# Antibody Fv designs against a Streptomyces acyl carrier protein

Target, an acyl carrier protein from Streptomyces: MDNTYERLVDILTDKFEIPAAHIDPQATLGELELDSLSAVELFVTLQDHYDVELDDSYASPDTSLETLASLVGTQLAAVRADRQ

Starting Fv, with heavy and light chains each numbered sequentially: VH: QVQLTESGPGLVAPSQSLSITCTVSGFSLTAYEIHWVRQPPGKGLEWLVVIKANNVKDYNSALKSRLSISKDNSKSQVFLKMNSLQTDDTAMYYCARSVSMAYWGQGTTLTVSS VL: DIELTQSPATLSVTPGDSVSLSCRASQSVLLKLHWYQQKSHESPRLLIKYASRLASGIPSRFSGSGSGTDFTLSINSVETEDFGMYFCQQNRNYPYTFGGGTKLEIK

Co-folded model of the target and the binder:
Amino acid sequence: MDNTYERLVDILTDKFEIPAAHIDPQATLGELELDSLSAVELFVTLQDHYDVELDDSYASPDTSLETLASLVGTQLAAVRADRQ
Amino acid sequence: QVQLTESGPGLVAPSQSLSITCTVSGFSLTAYEIHWVRQPPGKGLEWLVVIKANNVKDYNSALKSRLSISKDNSKSQVFLKMNSLQTDDTAMYYCARSVSMAYWGQGTTLTVSS
Amino acid sequence: DIELTQSPATLSVTPGDSVSLSCRASQSVLLKLHWYQQKSHESPRLLIKYASRLASGIPSRFSGSGSGTDFTLSINSVETEDFGMYFCQQNRNYPYTFGGGTKLEIK
């Protein structure tokens, strides 16, 4: 099982330079001040990392990081099961 | 390998209904979304509708009153219906997979003519 | 609806030329702009996704740039197999929309 949440944290701290102290599972995209363009860049970065297309239409400024990780993880699991 | 194949009636009279099927292979409809796009002869592309892996549907609002979409995951089939056909619905109809529409079927021609 | 305006409508070139095709959106599509090639009697083929990312199997002579409302597809040293129609497409807002296309033809 891959650790989608840890991957999100890595991207947020490294690429978006969000302080680790501001990141926790309940933090929302809006609370982290990710604007619409940055949110698209986050999803494109995840797509590159996993080599999978991801649907970001389920995410909003009110989406917590743990919910986002779950949404991404569900899509990854479906694609991986299909590839087996 | 990923394949999509559209099948439909070819010729339909005005005011009748279209039913076309997208049959897929090489992937599961539980993992990927399917779009329908049409192209009138010699013209550009018009997006019609999407059915997502989780069965959420979104329609081109200009056509929503005439469109319906469904799928059968176990048969690997997506079904598009369009009511009240007119001659300007004449087009090639494509199904395509994924958010960026990376895989397309060969298309099926619909001619609406009396 | 987000309108995508492509220019020029037709571009006549000799193989080996480098060209740029324009797509302008009526409102921002962020990076959610994709490019397709369509040859006669064929289905569209994805070239560029998310403005600048090369799709699988696409030659590196194709590249894309832009964000927001102004986007460019570039072909460095056009080859004979590149002639055909090129469309941009946005998926920021429903309905998804396509540009009217640019025809790339041999001079």
């Amino acid at each position: 099982m891959d650790n989608t949440y840890e991957r999100l944290v890595d991207i947020l701290t490294d690429k978006f330079e969000i302080p680790a102290a501001h990141i926790d599972p309940q933090a929302t995209l809006g609370e982290l001040e990710l604007d619409s363009l940055s949110a698209v860049e986050l999803f494109v970065t995840l797509q590159d990392h996993y080599d999978v297309e991801l649907d970001d239409s389920y995410a909003s400024p009110d989406t917590s990081l743990e919910t986002l990780a779950s949404l991404v993880g569900t899509q990854l699991a479906a694609v991986r099961a299909d590839r087996q | 390998q990923v394949q999509l194949t559209e099948s439909g009636p070819g010729l339909v009279a005005p005011s009748q209904s279209l039913s076309i099927t997208c049959t897929v292979s090489g992937f599961s409809l539980t993992a990927y979304e399917i779009h329908w796009v049409r192209q009138p002869p010699g013209k550009g592309l018009e997006w019609l509708v999407v059915i997502k892996a989780n069965n959420v549907k979104d329609y081109n609002s200009a056509l929503k009153s005439r469109l319906s979409i469904s799928k059968d995951n176990s048969k690997s089939q997506v079904f598009l219906k369009m009511n009240s056909l007119q001659t300007d619905d004449t087009a090639m109809y494509y199904c395509a997979r994924s958010v960026s529409m990376a895989y397309w079927g060969q298309g099926t021609t619909l001619t609406v003519s009396s | 609806d987000i309108e995508l305006t492509q220019s020029p409508a037709t571009l006549s070139v000799t193989p080996g030329d480098s060209v740029s095709l324009s797509c302008r959106a009526s409102q921002s599509v962020l990076l959610k702009l994709h490019w397709y090639q369509q040859k006669s009697h064929e289905s569209p083929r994805l070239l560029i996704k998310y403005a600048s990312r090369l799709a699988s199997g696409i030659p590196s002579r194709f590249s894309g740039s832009g964000s927001g409302t102004d986007f460019t597809l570039s072909i460095n040293s056009v080859e004979t197999e590149d002639f055909g129609m090129y469309f941009c497409q946005q998926n920021r807002n429903y309905p998804y929309t396509f540009g009217g296309g640019t025809k790339l033809e041999i001079k």

All structures and binding outcomes here are computed predictions, not measurements.

## The light chain and the target helices

The first design carried light p.Tyr50Met, replacing a ring that rested on target Val44. Compared with the starting Fv, the initial reference, it was predicted to be strongly deleterious. No reliable binding pose emerged, perhaps because flexible methionine could not supply the ring's broad, rigid surface.

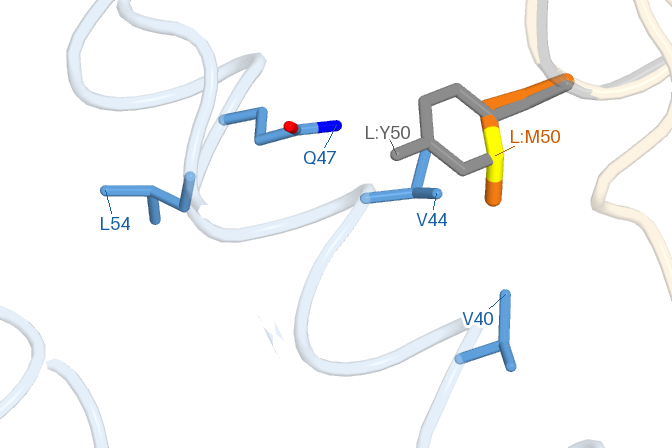
Light p.Tyr50Met overlaid on the reference pose near target Val40, Val44, Gln47 and Leu54, with the old side chain gray, the new one orange and target residues blue. Only one of the repeated predictions is pictured each time, with dashes for its possible hydrogen bonds; the discussion ignores those that don't recur across predictions.

Light p.Leu30Tyr changed a leucine lying against target Ser36, Leu37 and Val40. This mutation was predicted to be highly deleterious. The complex could not be modelled with confidence, and tyrosine may have been too bulky or polar for this small patch.

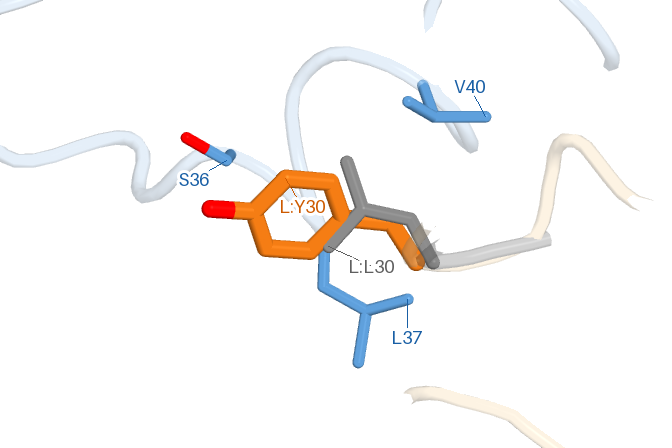
Light p.Leu30Tyr beside target Ser36, Leu37 and Val40.

## Charged contacts across both chains

Heavy p.Val99Ala was combined with light p.Arg53Glu. The valine had touched target Asp55 and made a backbone hydrogen bond to target Glu53. The arginine had lain on target Val44 and formed a salt bridge with Asp48, though close to the like-charged Lys15. Together they were predicted to be severely deleterious, and the pose became uncertain. Reduced packing from alanine or repulsion between glutamate and target Asp48 could each have been responsible.

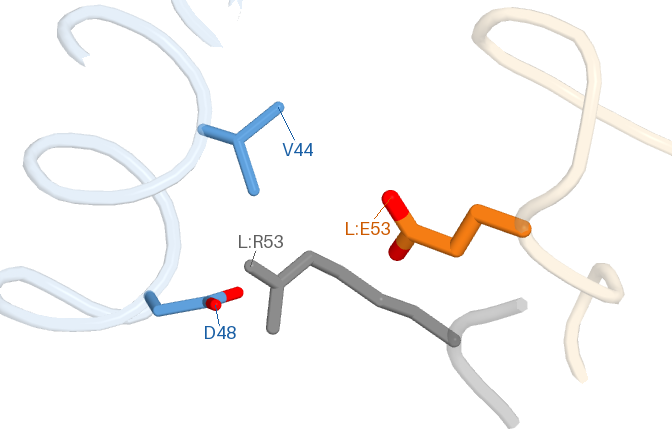
Light p.Arg53Glu with target Val44 and Asp48.

Another design paired heavy p.Lys52Arg with light p.Arg53Trp. The lysine had made a salt bridge to target Asp55 and a hydrogen bond to Ser57, while the arginine had contacted target Val44 and Asp48. A strongly deleterious effect was predicted, with no dependable pose. Tryptophan could not preserve its site's salt bridge, and the larger cation at heavy 52 may also have fitted poorly.

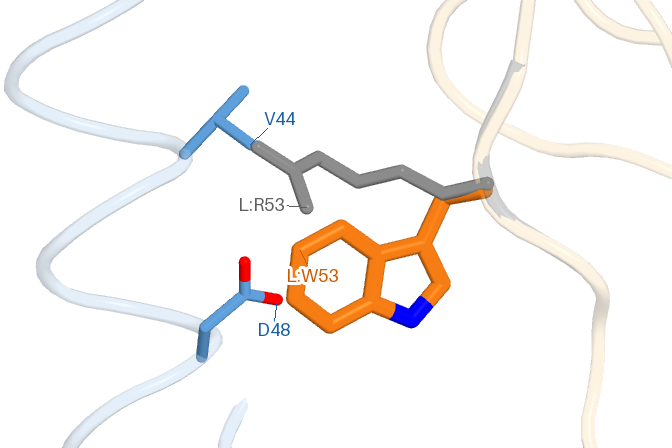
Light p.Arg53Trp superimposed on the reference pose by target Val44 and Asp48.

Light p.Lys32Tyr replaced a lysine that touched target Val40 and paired with Asp56. On its own, it was predicted to be very deleterious. No convincing complex formed, suggesting that an uncharged ring could not substitute for a slender side chain with a positive tip.

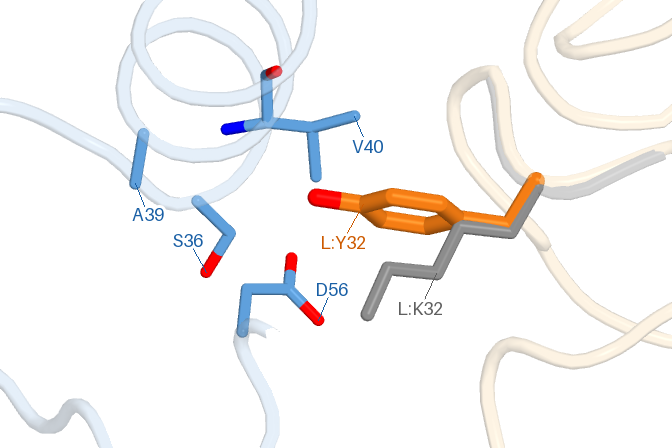
Light p.Lys32Tyr placed on the reference pose among target Ser36, Ala39, Val40 and Asp56.

Heavy p.Tyr32Asn came with light p.Asn93Ser. The tyrosine had packed against target Val79, whereas the asparagine had no lasting target contact. The pair was predicted to be neutral and was not kept. Heavy Asn32 hydrogen-bonded to target Asp82, heavy Ser28 added another bond to that residue, and light Ser93 remained unengaged. The new polar contacts may have offset the lost packing.

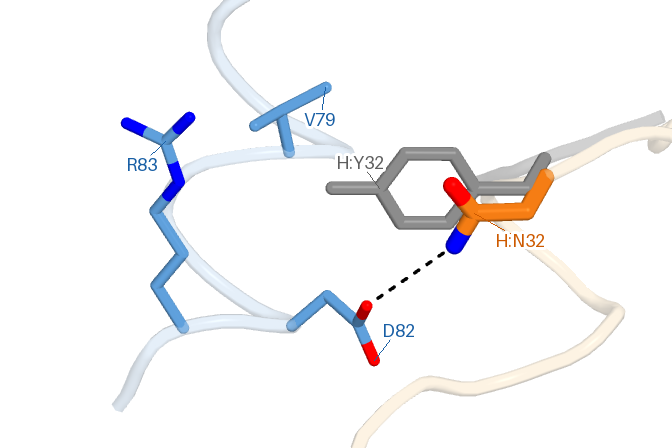
Heavy p.Tyr32Asn near target Val79, Asp82 and Arg83.

In the next design, heavy p.Ser100Asp altered a hydrogen-bond partner of target Glu53, and light p.Arg53Gln altered the residue touching target Val44 and Asp48. The combination was predicted to be highly deleterious, and its pose was unreliable. Placing an acid beside target Glu53 and removing the cation from Asp48 were both plausible causes.

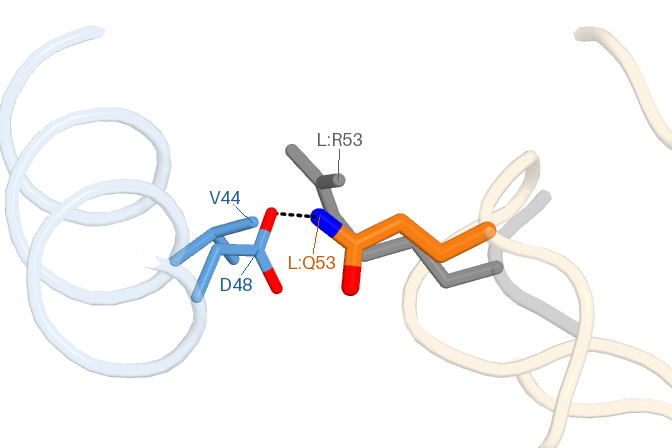
Light p.Arg53Gln next to target Val44 and Asp48.

## The heavy chain and the acidic target loop

Heavy p.Val56Ile changed a CDR-H2 residue with no steady hold on the target. Its effect was predicted to be neutral, and the reference stayed the same. Isoleucine made no stable contact either, which probably explained the lack of change.

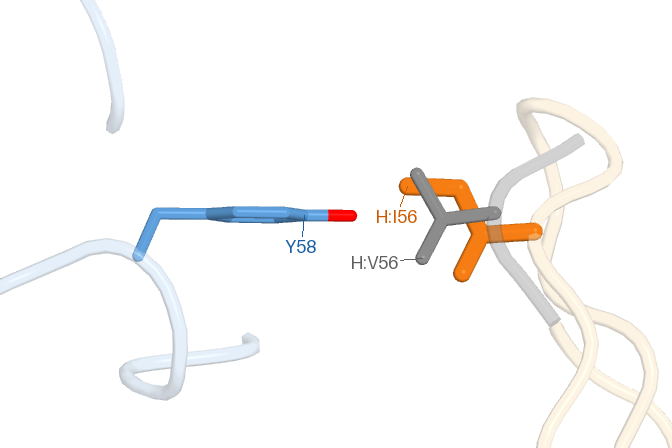
Heavy p.Val56Ile shown with target Tyr58.

Heavy p.Val99Ile enlarged the CDR-H3 residue that touched target Asp55 and bonded through its backbone to Glu53. This was predicted to be beneficial, and the design became the reference. Isoleucine kept the backbone bond and packed along target Glu53, Leu54 and Asp55, although heavy Ser98 lost its hydrogen bond to Glu53. The extra carbon probably fitted the loop more fully: even acidic residues offer nonpolar surface behind their charged tips.

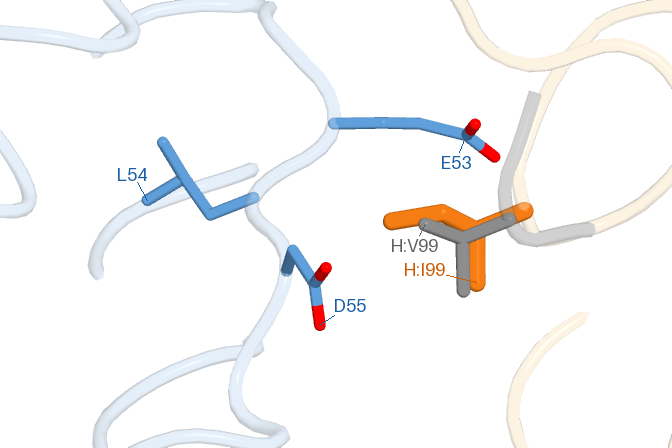
Heavy p.Val99Ile against target Glu53, Leu54 and Asp55.

Heavy p.Ala31Gly and p.Ser100Ile were then introduced together. The alanine had touched target Ala78 and Asp82, and the serine had bonded to target Glu53 through both backbone and side chain. The mutations were predicted to be deleterious and were dropped. Gly31 only grazed target Ala78, while Ile100 kept the backbone bond but exchanged the hydroxyl's bond for packing on Glu53. Either loss might have mattered.

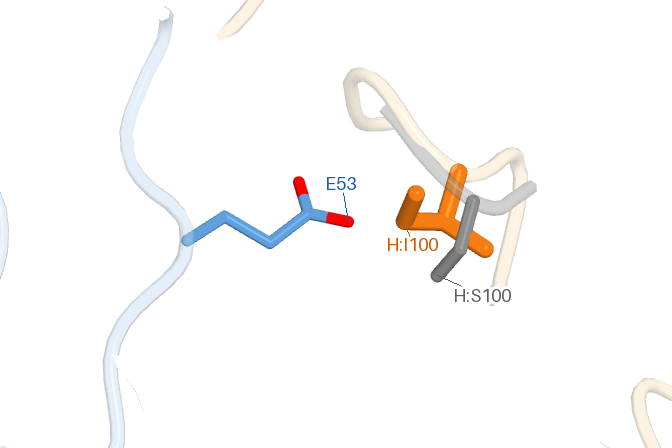
Heavy p.Ser100Ile beside target Glu53.

Heavy p.Ile99Lys and p.Ser100Arg replaced the residue packed along target Glu53 to Asp55 and its neighbour, with both having made backbone bonds to Glu53. This design was predicted to be deleterious, leaving the reference in place. Lys99 formed a salt bridge with target Asp55 and touched Asp56 and Ser57, while Arg100 paired with target Glu53 and hydrogen-bonded to Gln47. Further polar contacts appeared, including a salt bridge from heavy Arg97 to target Glu53. However, the pose shifted, both backbone bonds disappeared, and heavy Ala31 and Tyr32 lost their packing on target Ala78, Val79 and Asp82. Added charge pairing apparently did not make up for the disturbed fit.

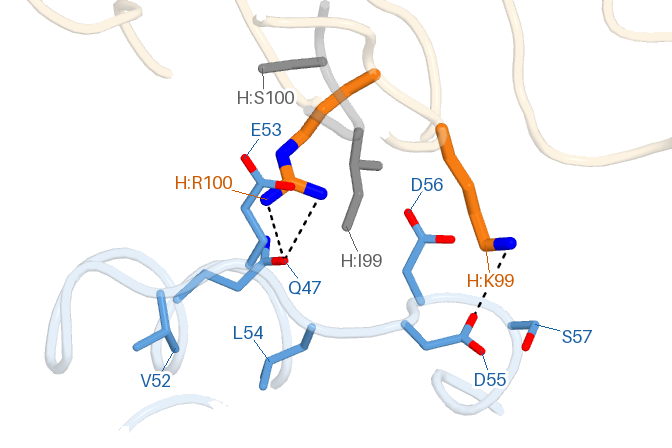
Heavy p.Ile99Lys and p.Ser100Arg with target Gln47 and Val52 through Ser57.

Heavy p.Lys52Tyr exchanged the partner of target Asp55 and Ser57 for an aromatic residue. The single mutation was predicted to be severely deleterious, yielding no trustworthy pose. Lysine's charge and shape probably both mattered, since the earlier design with arginine here also fared badly, albeit alongside a second mutation.

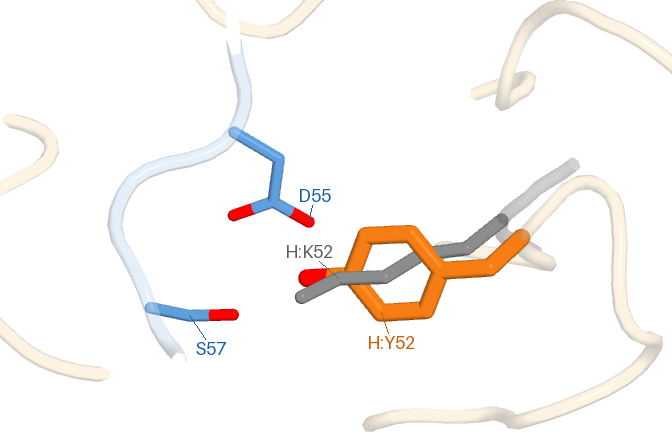
Heavy p.Lys52Tyr overlaid on the reference pose near target Asp55 and Ser57.

## Helix contacts and the heavy-chain loops

Heavy p.Ala31Val accompanied light p.Leu31Ile. The alanine had contacted target Ala78 and Asp82, and the leucine had lain on target Leu37, Val40 and Glu41. Predicted to be beneficial, the pair entered the reference. Heavy Val31 added target Val79 to its contacts, and light Ile31 kept the same partners. Meanwhile, heavy Tyr32 lost target Val79 and light Leu30 lost Val40. The beta-branched side chains may have sat more snugly on the helices, but neither was tested alone.

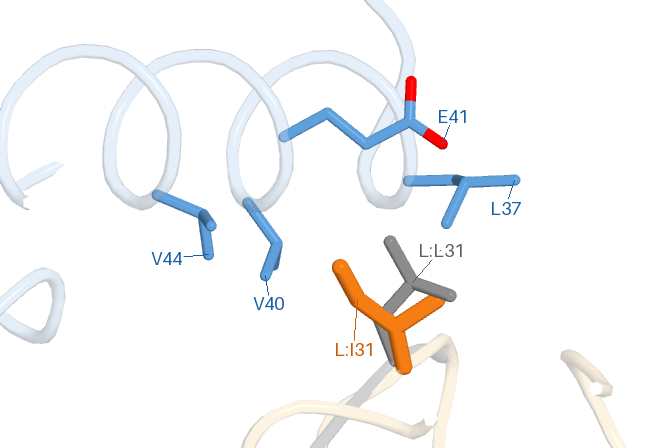
Light p.Leu31Ile among target Leu37, Val40, Glu41 and Val44.

Heavy p.Asp58Gly changed a residue without steady target contact, and heavy p.Ser98Asn changed one that only brushed target Glu53. These mutations were predicted to be beneficial and were carried forward as the new reference. Asn98 packed against target Glu53, while Gly58 made no lasting contact. Closer packing or less negative charge facing an acidic target could have helped, and the two effects could not be separated.

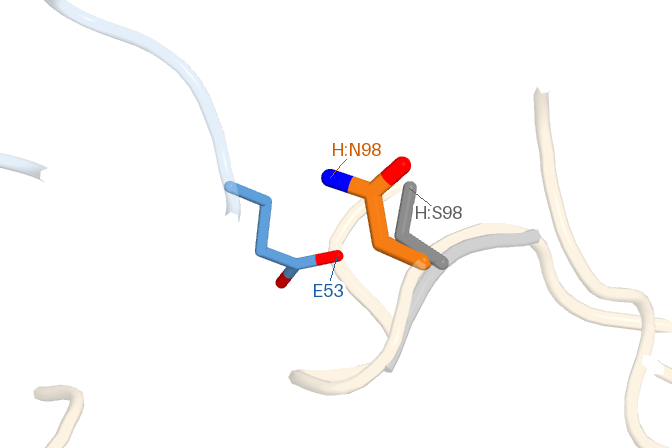
Heavy p.Ser98Asn alongside target Glu53.

Heavy p.Phe27Ile was tried with heavy p.Val31Leu. The phenylalanine had made only marginal contact with target Asp82, whereas the valine had covered target Ala78, Val79 and Asp82. The prediction was deleterious, so neither was retained. Ile27 remained marginal, and Leu31 no longer touched target Val79. Heavy Asn98 gained a hydrogen bond to target Glu53, but heavy Ser28 and Ser100 lost their backbone bonds to target Asp82 and Glu53, respectively. A longer side chain at 31 or altered loop support at 27 may have unsettled the fit.

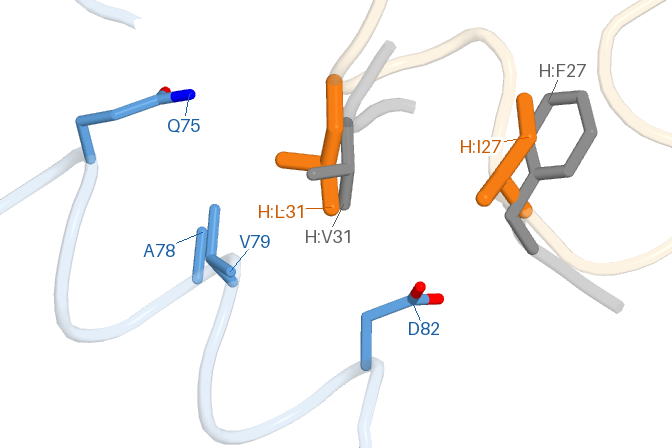
Heavy p.Val31Leu and p.Phe27Ile near target Gln75, Ala78, Val79 and Asp82.

## The assembled interface

The best design carried heavy p.Ala31Val, p.Asp58Gly, p.Ser98Asn and p.Val99Ile, plus light p.Leu31Ile. It was predicted to bind far better than the starting Fv, with a confidently modelled interface.

Its sequence: VH: QVQLTESGPGLVAPSQSLSITCTVSGFSLTVYEIHWVRQPPGKGLEWLVVIKANNVKGYNSALKSRLSISKDNSKSQVFLKMNSLQTDDTAMYYCARNISMAYWGQGTTLTVSS VL: DIELTQSPATLSVTPGDSVSLSCRASQSVLIKLHWYQQKSHESPRLLIKYASRLASGIPSRFSGSGSGTDFTLSINSVETEDFGMYFCQQNRNYPYTFGGGTKLEIK

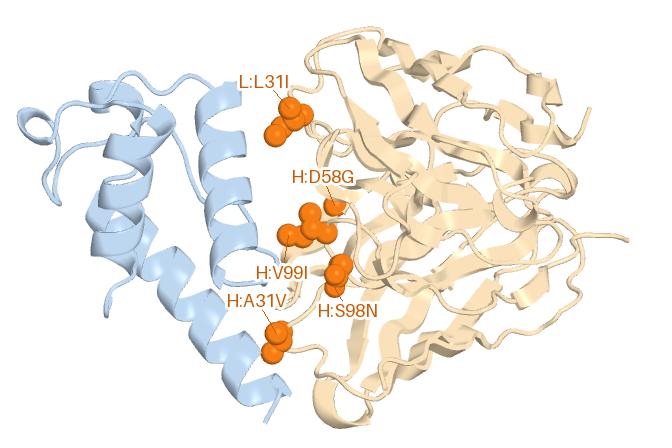
The whole complex, with the target pale blue, the binder pale orange and side chains differing from the start as orange spheres.

The predictions favored positive residues facing the target's acids: heavy Lys52 at Asp55, light Lys32 at Asp56 and light Arg53 at Asp48. The evidence for Arg53 was less direct, as it was never mutated alone. On the target's Leu37, Val40 and Val44 surface, they favored aliphatic residues at light 30 and 31 and tyrosine at light 50.

Along target Glu53 to Asp55, the preferred arrangement was isoleucine at heavy 99, flanked by small polar Asn98 and Ser100, with backbone bonds to Glu53 intact. Compact heavy Val31 suited target Ala78, Val79 and Asp82, while heavy Ser28 and Asn54 supplied hydrogen bonds to target Asp82 and Tyr58.

The predictions argued against aromatic replacements at light 30, light 32 and heavy 52, and against methionine at light 50. More tentatively, they disfavored new acids facing target Asp48 or Glu53, glycine or leucine at heavy 31, and long cations at heavy 99 and 100, whose added salt bridges came with a displaced pose.